# Side-chain swaps in an antibody Fv against a molybdopterin converting factor

The target was molybdopterin converting factor from Cytophagales, possibly a single domain of it.

Target sequence: MLKVKAFGKIAEILQQEEFLMERVESTEAMKAYLGTHYPGLKNMKYQIALDKKIMSGDASLTGITEVALLPPFSGG

Starting Fv, numbered sequentially along each chain: VH: QVQLQQPGAELVMPGASVKLSCKASGYTFTDYIMHWVKQRPGEGLEWIGEIDTGDGSTNDNQKFKGKATLTVDKSSSTAYMQLSSLTSEDSAVYYCARQDLEEYARSAMAYWGQGTSVTVSS VL: DIQMTQSPSSLSASLGGKVTITCKASQDVYGMLAWYQHKPGKGPRLLIHYADALRPGIPSRFSGSGSGRDYSFSISNLEPVDIATYYCLQVDDGSTFGAGTKLELK

A model of the two together, with the target as the first chain:
């Protein structure tokens, strides 16, 4: 199981600040999973931190114990 | 142990450009977002923008579009901000600041440089 | 685009007293709000993040609260070292500082 923490608007949409989910292979797979199970996130941008670190691109979740969902970069 | 080193002062001419540096040490440079903040004499703090040090993408305050350009050099663990077309309104102290990803501190600027005082004069 | 309205712009208070500073956001910031202390010649110091979470090493006489658009910050048992300017910062969509509150002791 993968521990997920949500912050700000994301936590409001999810109606929770912390939960467990089944492990997926990567951050892109995680975004797909979250979009399917939480329609409010489907078209929403958010930043993902892996074990309290920012990762670029599609990152592997192998060995990751905690994921944080954070407010996005809003570049326009 | 986290340190952000900035030059203390820069004297520059109107109409020129200046590139301010922020050298990071004590942590893995690409793991955290870097922010830049402006403070004019006698005025408050103003957020300029942020840069993902891993991929170079930025999120800039629209007020500073065309004025400030954020970049990084991963090999030297250094963040840069270039200010263009300098005027007296650009005379200020400029800080770099790193986010902290400890519990609850997401995107907050927890570690700060001492600031670079930029003076624009002819 | 988020504006932060910080009140008051300045305060004068007695040693041992309590002060409260407020920030109102132009829209909901969902608790993504921090409070900073800034003294001349130094970089700002993060005191409180996520509206009410005290940073490690910050004295418990500092506190924060609020939700939605309305946030408060308090200092109890004021000490001479608390002379500074205090800022709120929203971090929900980009970042926006409040205008600051200058604290002086009587």
């Amino acid at each position: 199981m993968l521990k997920v923490k949500a912050f700000g608007k994301i936590a409001e949409i999810l109606q929770q600040e912390e939960f467990l989910m089944e492990r997926v292979e990567s951050t892109e797979a995680m975004k797909a999973y979250l979009g399917t199970h939480y329609p409010g996130l489907k078209n929403m941008k958010y930043q993902i931190a892996l074990d309290k670190k920012i990762m670029s691109g599609d990152a592997s979740l192998t060995g990751i114990t905690e994921v944080a969902l954070l407010p996005p970069f809003s570049g326009g | 142990q986290v340190q952000l080193q900035q030059p203390g002062a820069e004297l520059v001419m109107p109409g020129a450009s200046v590139k301010l540096s922020c050298k990071a040490s004590g942590y893995t440079f690409t793991d955290y977002i870097m922010h830049w903040v402006k403070q004019r004499p006698g005025e408050g703090l103003e957020w300029i923008g942020e840069i993902d040090t891993g991929d170079g993408s930025t999120n800039d305050n629209q007020k500073f579009k065309g004025k400030a350009t954020l970049t990084v050099d991963k090999s030297s663990s250094t963040a840069y901000m270039q200010l263009s077309s300098l005027t007296s309104e650009d005379s200020a102290v400029y800080y770099c600041a790193r986010q902290d990803l400890e519990e609850y501190a997401r995107s907050a600027m927890a570690y700060w440089g001492q600031g670079t005082s930029v003076t624009v004069s002819s | 685009d988020i504006q932060m309205t910080q009140s008051p712009s300045s305060l004068s208070a007695s040693l041992g007293g309590k002060v409260t500073i407020t920030c109102k956001a132009s829209q909901d910031v969902y608790g993504m709000l921090a409070w900073y202390q800034h003294k001349p010649g130094k970089g700002p110091r993060l005191l409180i993040h996520y509206a009410d979470a005290l940073r490690p090493g910050i004295p418990s006489r500092f506190s924060g609260s609020g939700s939605g658009r309305d946030y408060s910050f308090s200092i109890s048992n004021l000490e001479p070292v608390d002379i500074a300017t205090y800022y709120c910062l929203q971090v929900d969509d980009g970042s926006t500082f409040g205008a600051g509150t200058k604290l002086e002791l009587k």

All structures and binding changes came from computational prediction, and none was measured in the laboratory.

## Heavy R106F and light M32H/Y50I

After heavy R106F and light M32H/Y50I, the binder showed a large predicted loss in affinity relative to the starting design, the first incumbent. All the original residues had rested against target F7. Light M32 also met target G8 and P71, and light Y50 hydrogen-bonded to the G8 backbone, which isoleucine's side chain cannot do. The variant could not be placed reliably, so remodelling this whole patch was only a plausible cause.

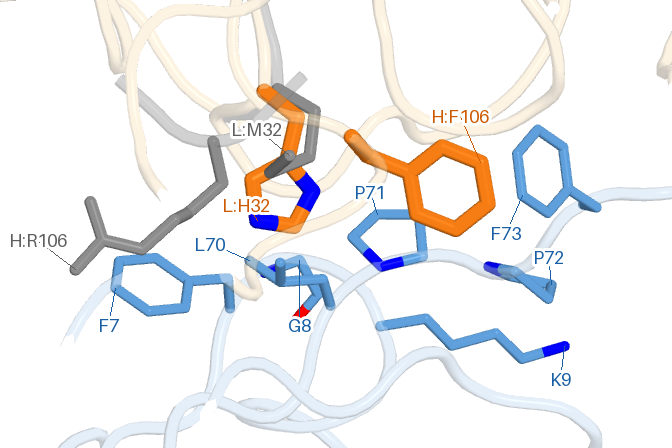
Light M32H and heavy R106F overlaid on the earlier pose near target F7, G8 and P71, with old side chains gray, new ones orange and target residues blue. In every panel, a dashed line is a polar contact in that particular model; the text goes by what most predictions agree on, which may be fewer bonds.

## Heavy I33L and light D93N

Heavy I33L with light D93N seemed inconsequential for predicted binding, and the incumbent stayed. Leucine covered target F73 as isoleucine had, while light N93 gave up the hydrogen bond to target S74. Either aliphatic residue apparently suited the ring, and the bond appeared dispensable.

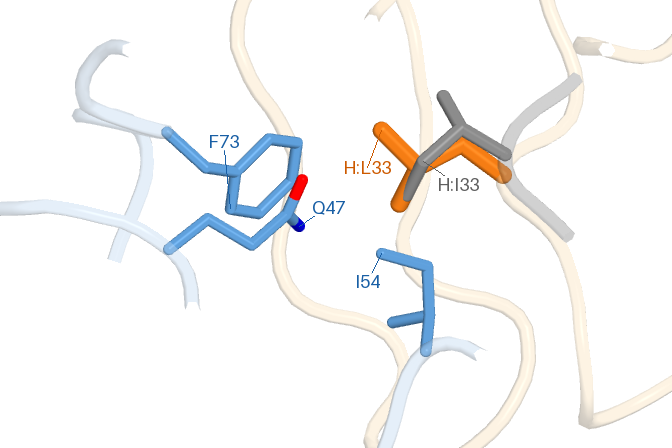
Heavy I33L beside target Q47, I54 and F73.

## Heavy L101D and light D92S/D93N

With heavy L101D and light D92S/D93N, the binder was predicted to bind far worse. Heavy L101 had lain against target K52, K53 and I54, whereas light D92 only grazed target P71. No dependable pose emerged. Since light D93N had been tolerated, suspicion fell on the other swaps, particularly a charge replacing leucine against isoleucine and the lysines' hydrocarbon stems.

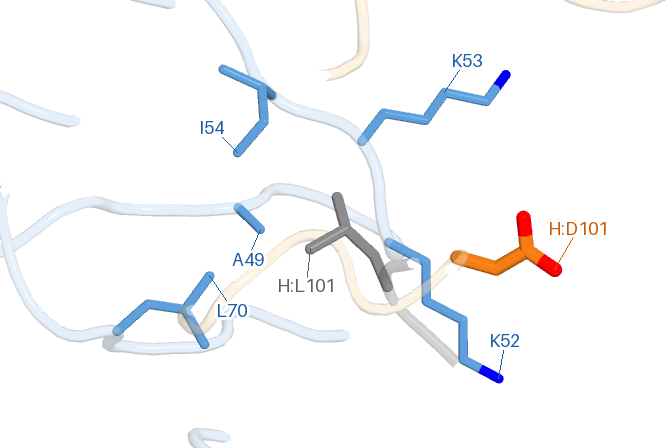
Heavy L101D overlaid on the earlier pose near target K52, K53 and I54.

## Heavy R106F and light Y50M/D92Y

Given heavy R106F and light Y50M/D92Y, the binder was expected to bind much more weakly. Its position was again uncertain. Both heavy R106 and light Y50 had touched target F7, and methionine lacks the hydroxyl available for bonding to the target G8 backbone, but no swap could be singled out.

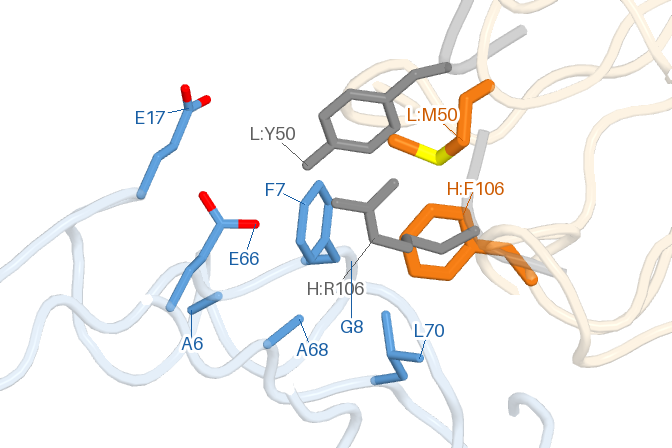
Heavy R106F and light Y50M near target F7, G8 and L70.

## Heavy G54S/Y104F and light D92W

After heavy G54S/Y104F and light D92W, predicted affinity fell sharply. The original residues had only brushed target S56, F7 and P71, respectively. These marginal contacts did not explain the result, and the variant yielded no trustworthy pose.

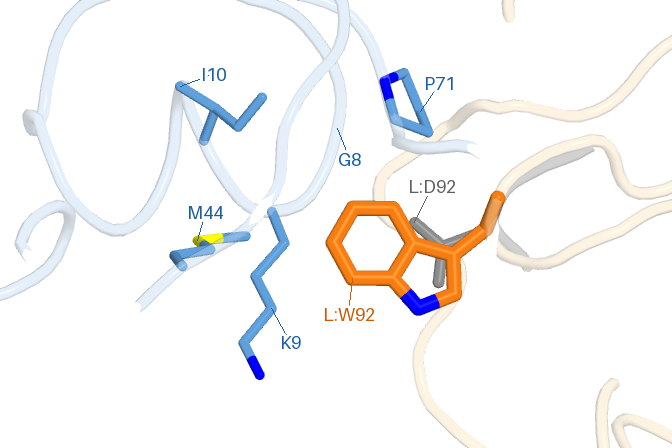
Light D92W overlaid on the earlier pose near target G8, K9 and P71.

## Heavy G54L/S57V/N59L

Heavy G54L/S57V/N59L appeared strongly unfavorable to predicted binding. Heavy N59 had lain against target F73 and S74, with heavy G54 and S57 at the interface's edge. The modelled arrangement was unreliable. Hydrophobic replacements for glycine and small polar residues may have distorted CDR-H2.

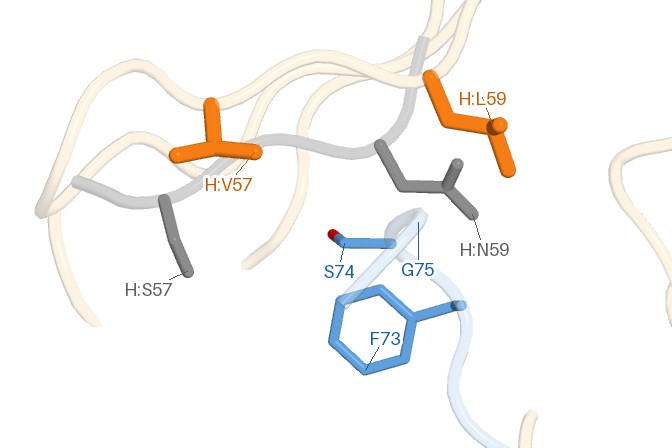
Heavy N59L/S57V near target F73, S74 and G75.

## Heavy D52Y and light R55Y/D92E

With heavy D52Y and light R55Y/D92E, the binder was predicted to bind better, and it became the incumbent. Heavy Y52 kept aspartate's contact with target F73, reached target I54 and hydrogen-bonded to its backbone. The longer light E92 bonded to the target K9 backbone, while light Y55 made no lasting contact. Heavy I33 also gained target I54, and heavy Y104 replaced heavy R106 against target F7. Greater reach at heavy 52 and light 92 plausibly helped, although neither was tested alone.

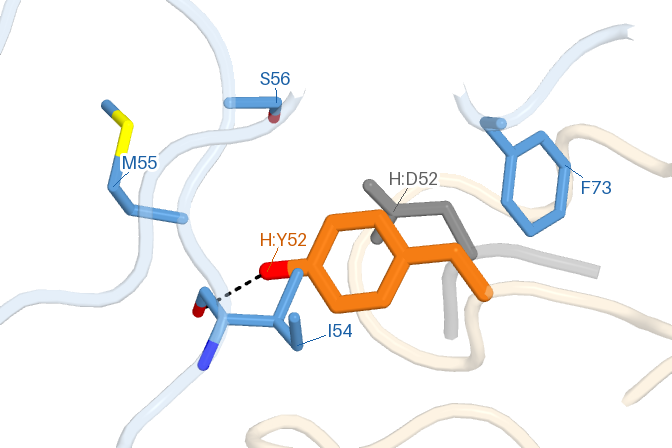
Heavy D52Y beside target I54, M55, S56 and F73.

## Heavy D31G and light Y30F/V91P

Given heavy D31G and light Y30F/V91P, the binder was expected to bind far worse than the new incumbent. Heavy G31 kept the backbone hydrogen bond with target I54 but lost the packing and salt bridge with target K53. Light F30 still covered target G8, K9 and E12, and light P91, like valine, skimmed target P71. The K53 contact was the visible loss, though proline may also have strained CDR-L3.

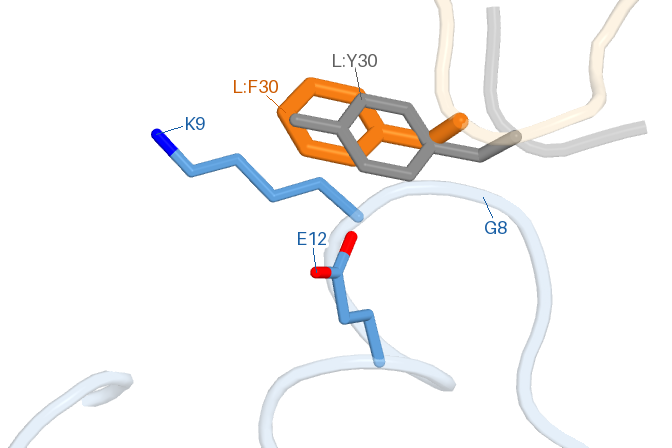
Light Y30F beside target G8, K9 and E12.

## Heavy Y52R/D55P/Y104F

After heavy Y52R/D55P/Y104F, the binder showed a steep predicted drop in affinity. Heavy Y52 had bonded to the target I54 backbone, and heavy Y104 had spanned target K5, F7, E66 and A68, hydrogen-bonding to E66. With no credible pose for the variant, the cause remained open, though proline could have altered CDR-H2.

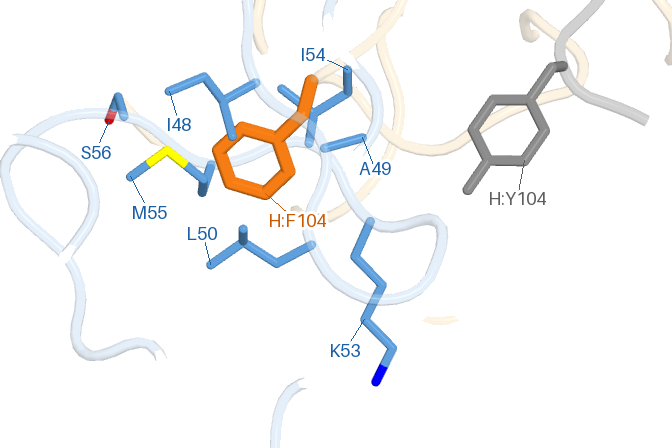
Heavy Y104F overlaid on the earlier pose, with target I48–L50 and K53–S56.

## Light Y30G/M32L

Light Y30G/M32L seemed highly unfavorable to predicted binding. Light Y30 had covered target G8, K9 and E12, and light M32 had met target F7, G8 and P71. Glycine removed a broad surface, and branched leucine may have fitted less well than flexible methionine, but the pose was too uncertain to confirm either.

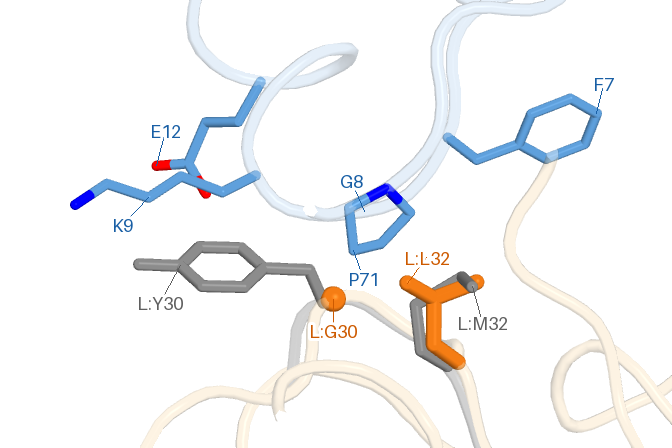
Light M32L/Y30G overlaid on the earlier pose near target F7, G8, K9, E12 and P71.

## Heavy D55Q/N59L

With heavy D55Q/N59L, the binder was predicted to bind worse. Heavy Q55 drew closer to target S56. Heavy L59 still met target F73 and S74 but lost asparagine's hydrogen bond to the F73 backbone, and heavy Y52 lost its bond to target I54. A new salt bridge from heavy E102 to target K52 and renewed contact between heavy R106 and target F7 apparently did not compensate.

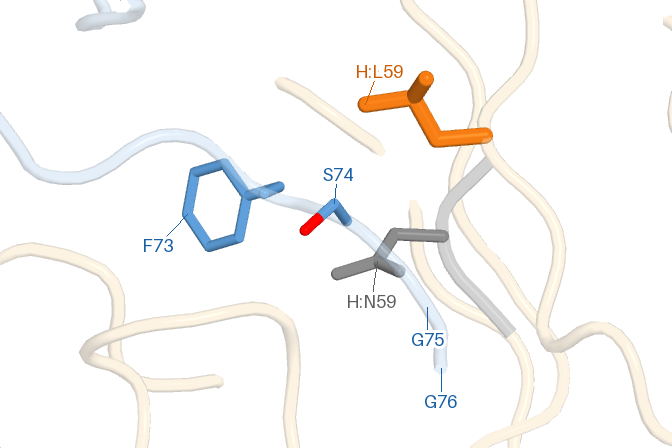
Heavy N59L beside target F73–G76.

## Heavy Y52R/T58M/Y104V

Given heavy Y52R/T58M/Y104V, the binder was expected to bind better, and it replaced the incumbent. Heavy R52 retained target I54 and F73, which its long stem could cover, without tyrosine's backbone bond. Heavy M58 formed a backbone-to-backbone hydrogen bond with target G76, and heavy D55 settled against target S56. Heavy V104 withdrew from the target, heavy R106 returned to target F7, and light D28 no longer lay near the like-charged target E12. Credit could not be divided, but neither heavy Y52R nor losing the heavy Y104 contacts was evidently prohibitive.

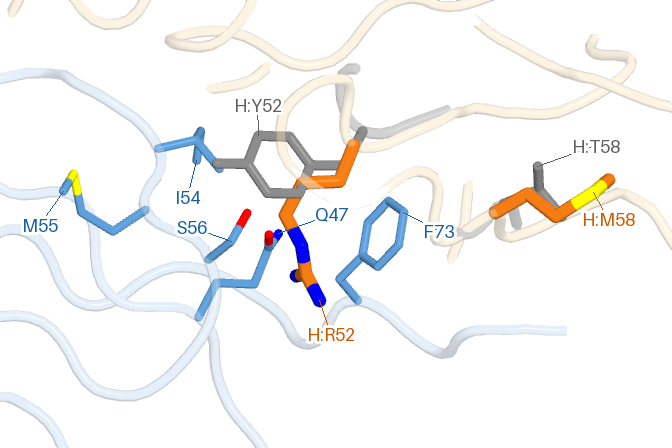
Heavy Y52R/T58M near target I54, S56 and F73.

## Heavy R52N/S107R and light Y50N

After heavy R52N/S107R and light Y50N, predicted affinity fell far below the incumbent's. Heavy N52 kept target F73 but lost I54, light N50 scarcely reached target F7, and heavy R107 only brushed target P71 and P72. Light D28 again approached target E12. The shorter side chains probably left hydrophobic surface uncovered.

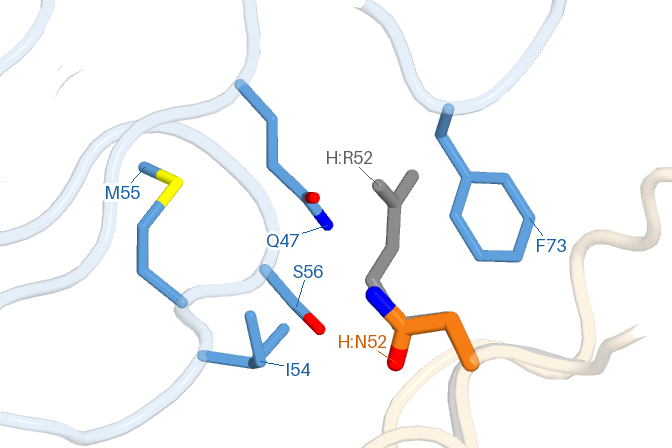
Heavy R52N near target I54, S56 and F73.

## Heavy D31T/Y32V/R106M

Heavy D31T/Y32V/R106M appeared unfavorable to predicted binding. The binder adopted a different pose, in which heavy T31 and V32 had no stable contacts and heavy M106 met target P72 instead of F7. Losing the hold of heavy D31 on target K53 and I54 may have permitted the shift.

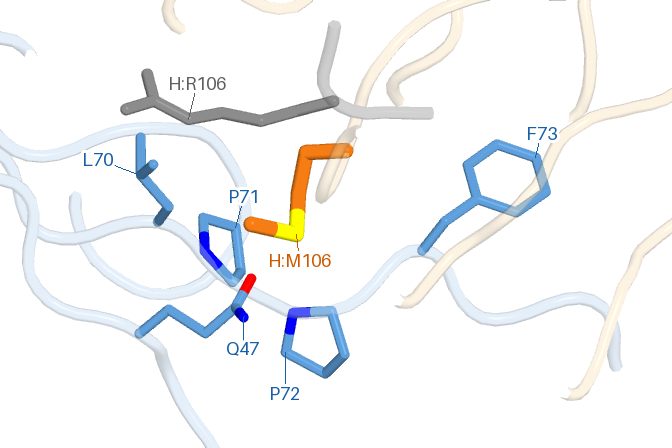
Heavy R106M near target L70, P71 and P72, with the old binder overlaid on the new pose.

## Heavy D31I/Y32W

With heavy D31I/Y32W, the binder was predicted to bind much worse. Heavy I31 preserved the packing against target K53 and the backbone bond with I54, but not the salt bridge, and heavy W32 merely grazed target K52. Heavy L101 lost target K53, light E92 lost its bond to target K9, and light D28 neared target E12. The disturbance thus seemed to extend across both chains.

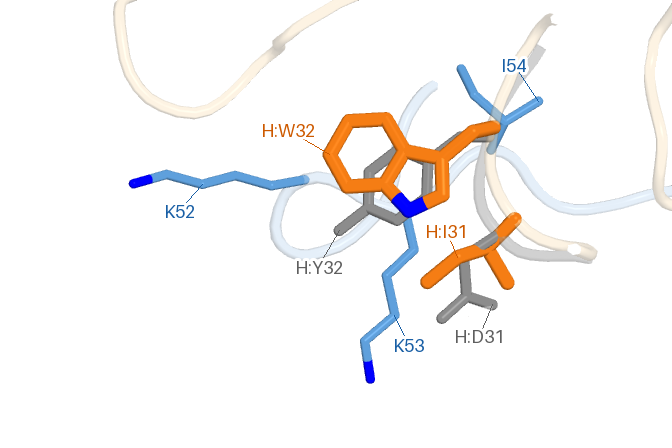
Heavy D31I/Y32W beside target K52, K53 and I54.

## Heavy R106Y and light V91S

Given heavy R106Y and light V91S, the binder was expected to bind better, and it became the incumbent. Heavy Y106 covered target L70 as well as F7, while light S91 remained marginal to target P71. Heavy E103 gained a backbone hydrogen bond to target K5. A ring plausibly suited this hydrophobic patch, although phenylalanine here had fared poorly alongside swaps of light Y50. The salt bridge between heavy D31 and target K53 disappeared, suggesting that it was not essential.

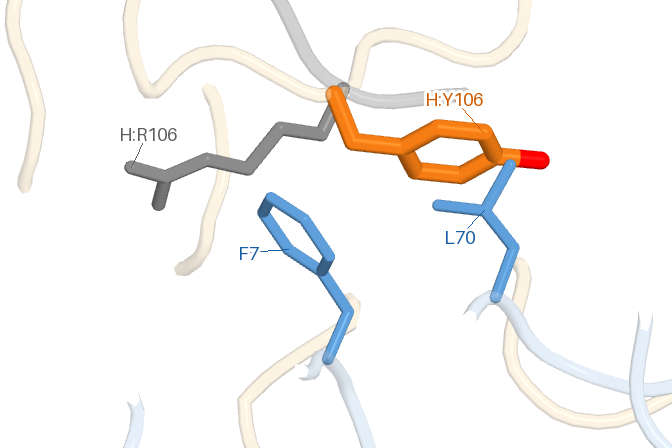
Heavy R106Y beside target F7 and L70.

## Heavy Y32D/I51F/L101Y

After heavy Y32D/I51F/L101Y, the binder showed a large predicted loss in affinity. Heavy Y101 kept target K52 and I54 but lost K53, heavy D32 made no lasting contact, and heavy F51 stayed peripheral. Heavy D31 lost target K53 and I54, and heavy E103 lost target K5. Gains at target Q47, K52 and A68 apparently could not offset the loosened hold on K53 and I54.

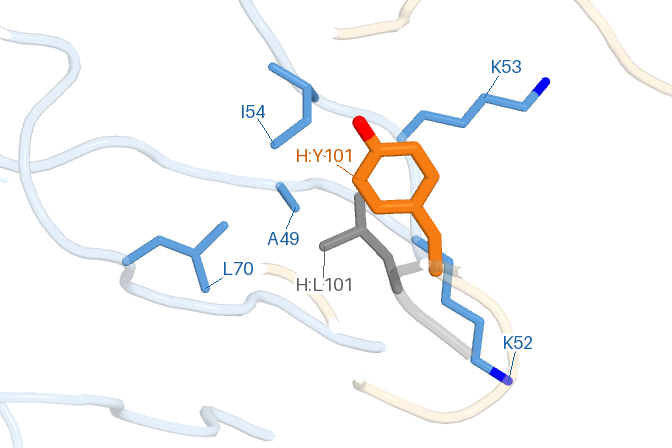
Heavy L101Y near target K52, K53 and I54.

## Heavy Y32F/R52N/L101G

Heavy Y32F/R52N/L101G seemed strongly unfavorable to predicted binding. Heavy G101 surrendered leucine's packing against target K52–I54, while heavy F32 remained marginal. Heavy N52 kept target F73 and a hydrogen bond to S56 and added one to the M55 backbone, but again lost I54. Heavy E103 lost target K5. Although the heavy D31 salt bridge returned and contacts at target F7 and A49 were added, uncovering target I54 probably mattered more.

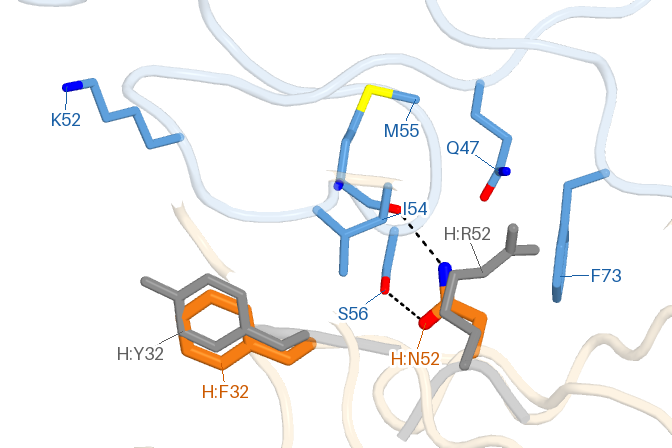
Heavy R52N/Y32F near target K52, I54, M55, S56 and F73.

## The resulting design and the target's preferences

The best design carried heavy D52R/T58M/Y104V/R106Y and light R55Y/V91S/D92E. It was predicted to bind far better than the start, with a confidently modelled interface.

Final sequence: VH: QVQLQQPGAELVMPGASVKLSCKASGYTFTDYIMHWVKQRPGEGLEWIGEIRTGDGSMNDNQKFKGKATLTVDKSSSTAYMQLSSLTSEDSAVYYCARQDLEEVAYSAMAYWGQGTSVTVSS VL: DIQMTQSPSSLSASLGGKVTITCKASQDVYGMLAWYQHKPGKGPRLLIHYADALYPGIPSRFSGSGSGRDYSFSISNLEPVDIATYYCLQSEDGSTFGAGTKLELK

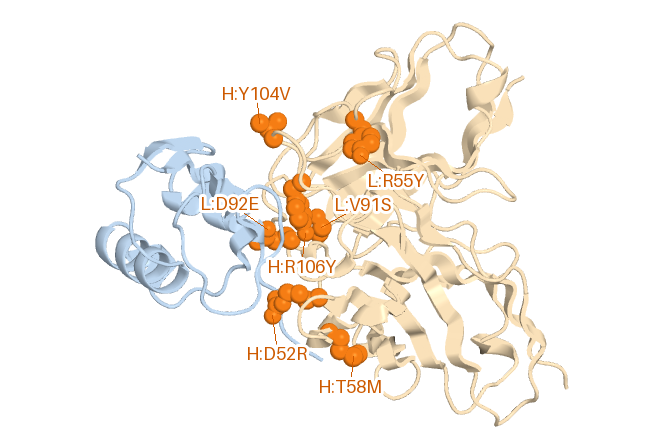
The whole final complex, with the target pale blue, the binder pale orange and side chains differing from the start as orange spheres.

The predictions favored covering two hydrophobic regions, although swaps were always tested in groups. Around target I54 and F73, they favored an aliphatic residue at heavy 33, leucine at heavy 101 and a long side chain, arginine or tyrosine, at heavy 52. Around target F7, L70 and P71, they favored tyrosine at heavy 106 and light 50 and methionine at light 32, with light Y30 covering target G8, K9 and E12.

Polar contacts framed these regions. The favored design kept heavy D31 against target K53 and I54 and heavy N59 beside target F73 and S74. It also bonded to the target backbone at K9 through light E92 and at G76 through the main chain of heavy M58.

The predictions disfavored combinations that shortened heavy 52 to asparagine, replaced heavy D31, Y32 or L101 or light Y30, M32 or Y50, introduced loop prolines, or put leucine at heavy 59. New salt bridges to target lysines did not rescue variants that lost packing or hydrogen bonds elsewhere.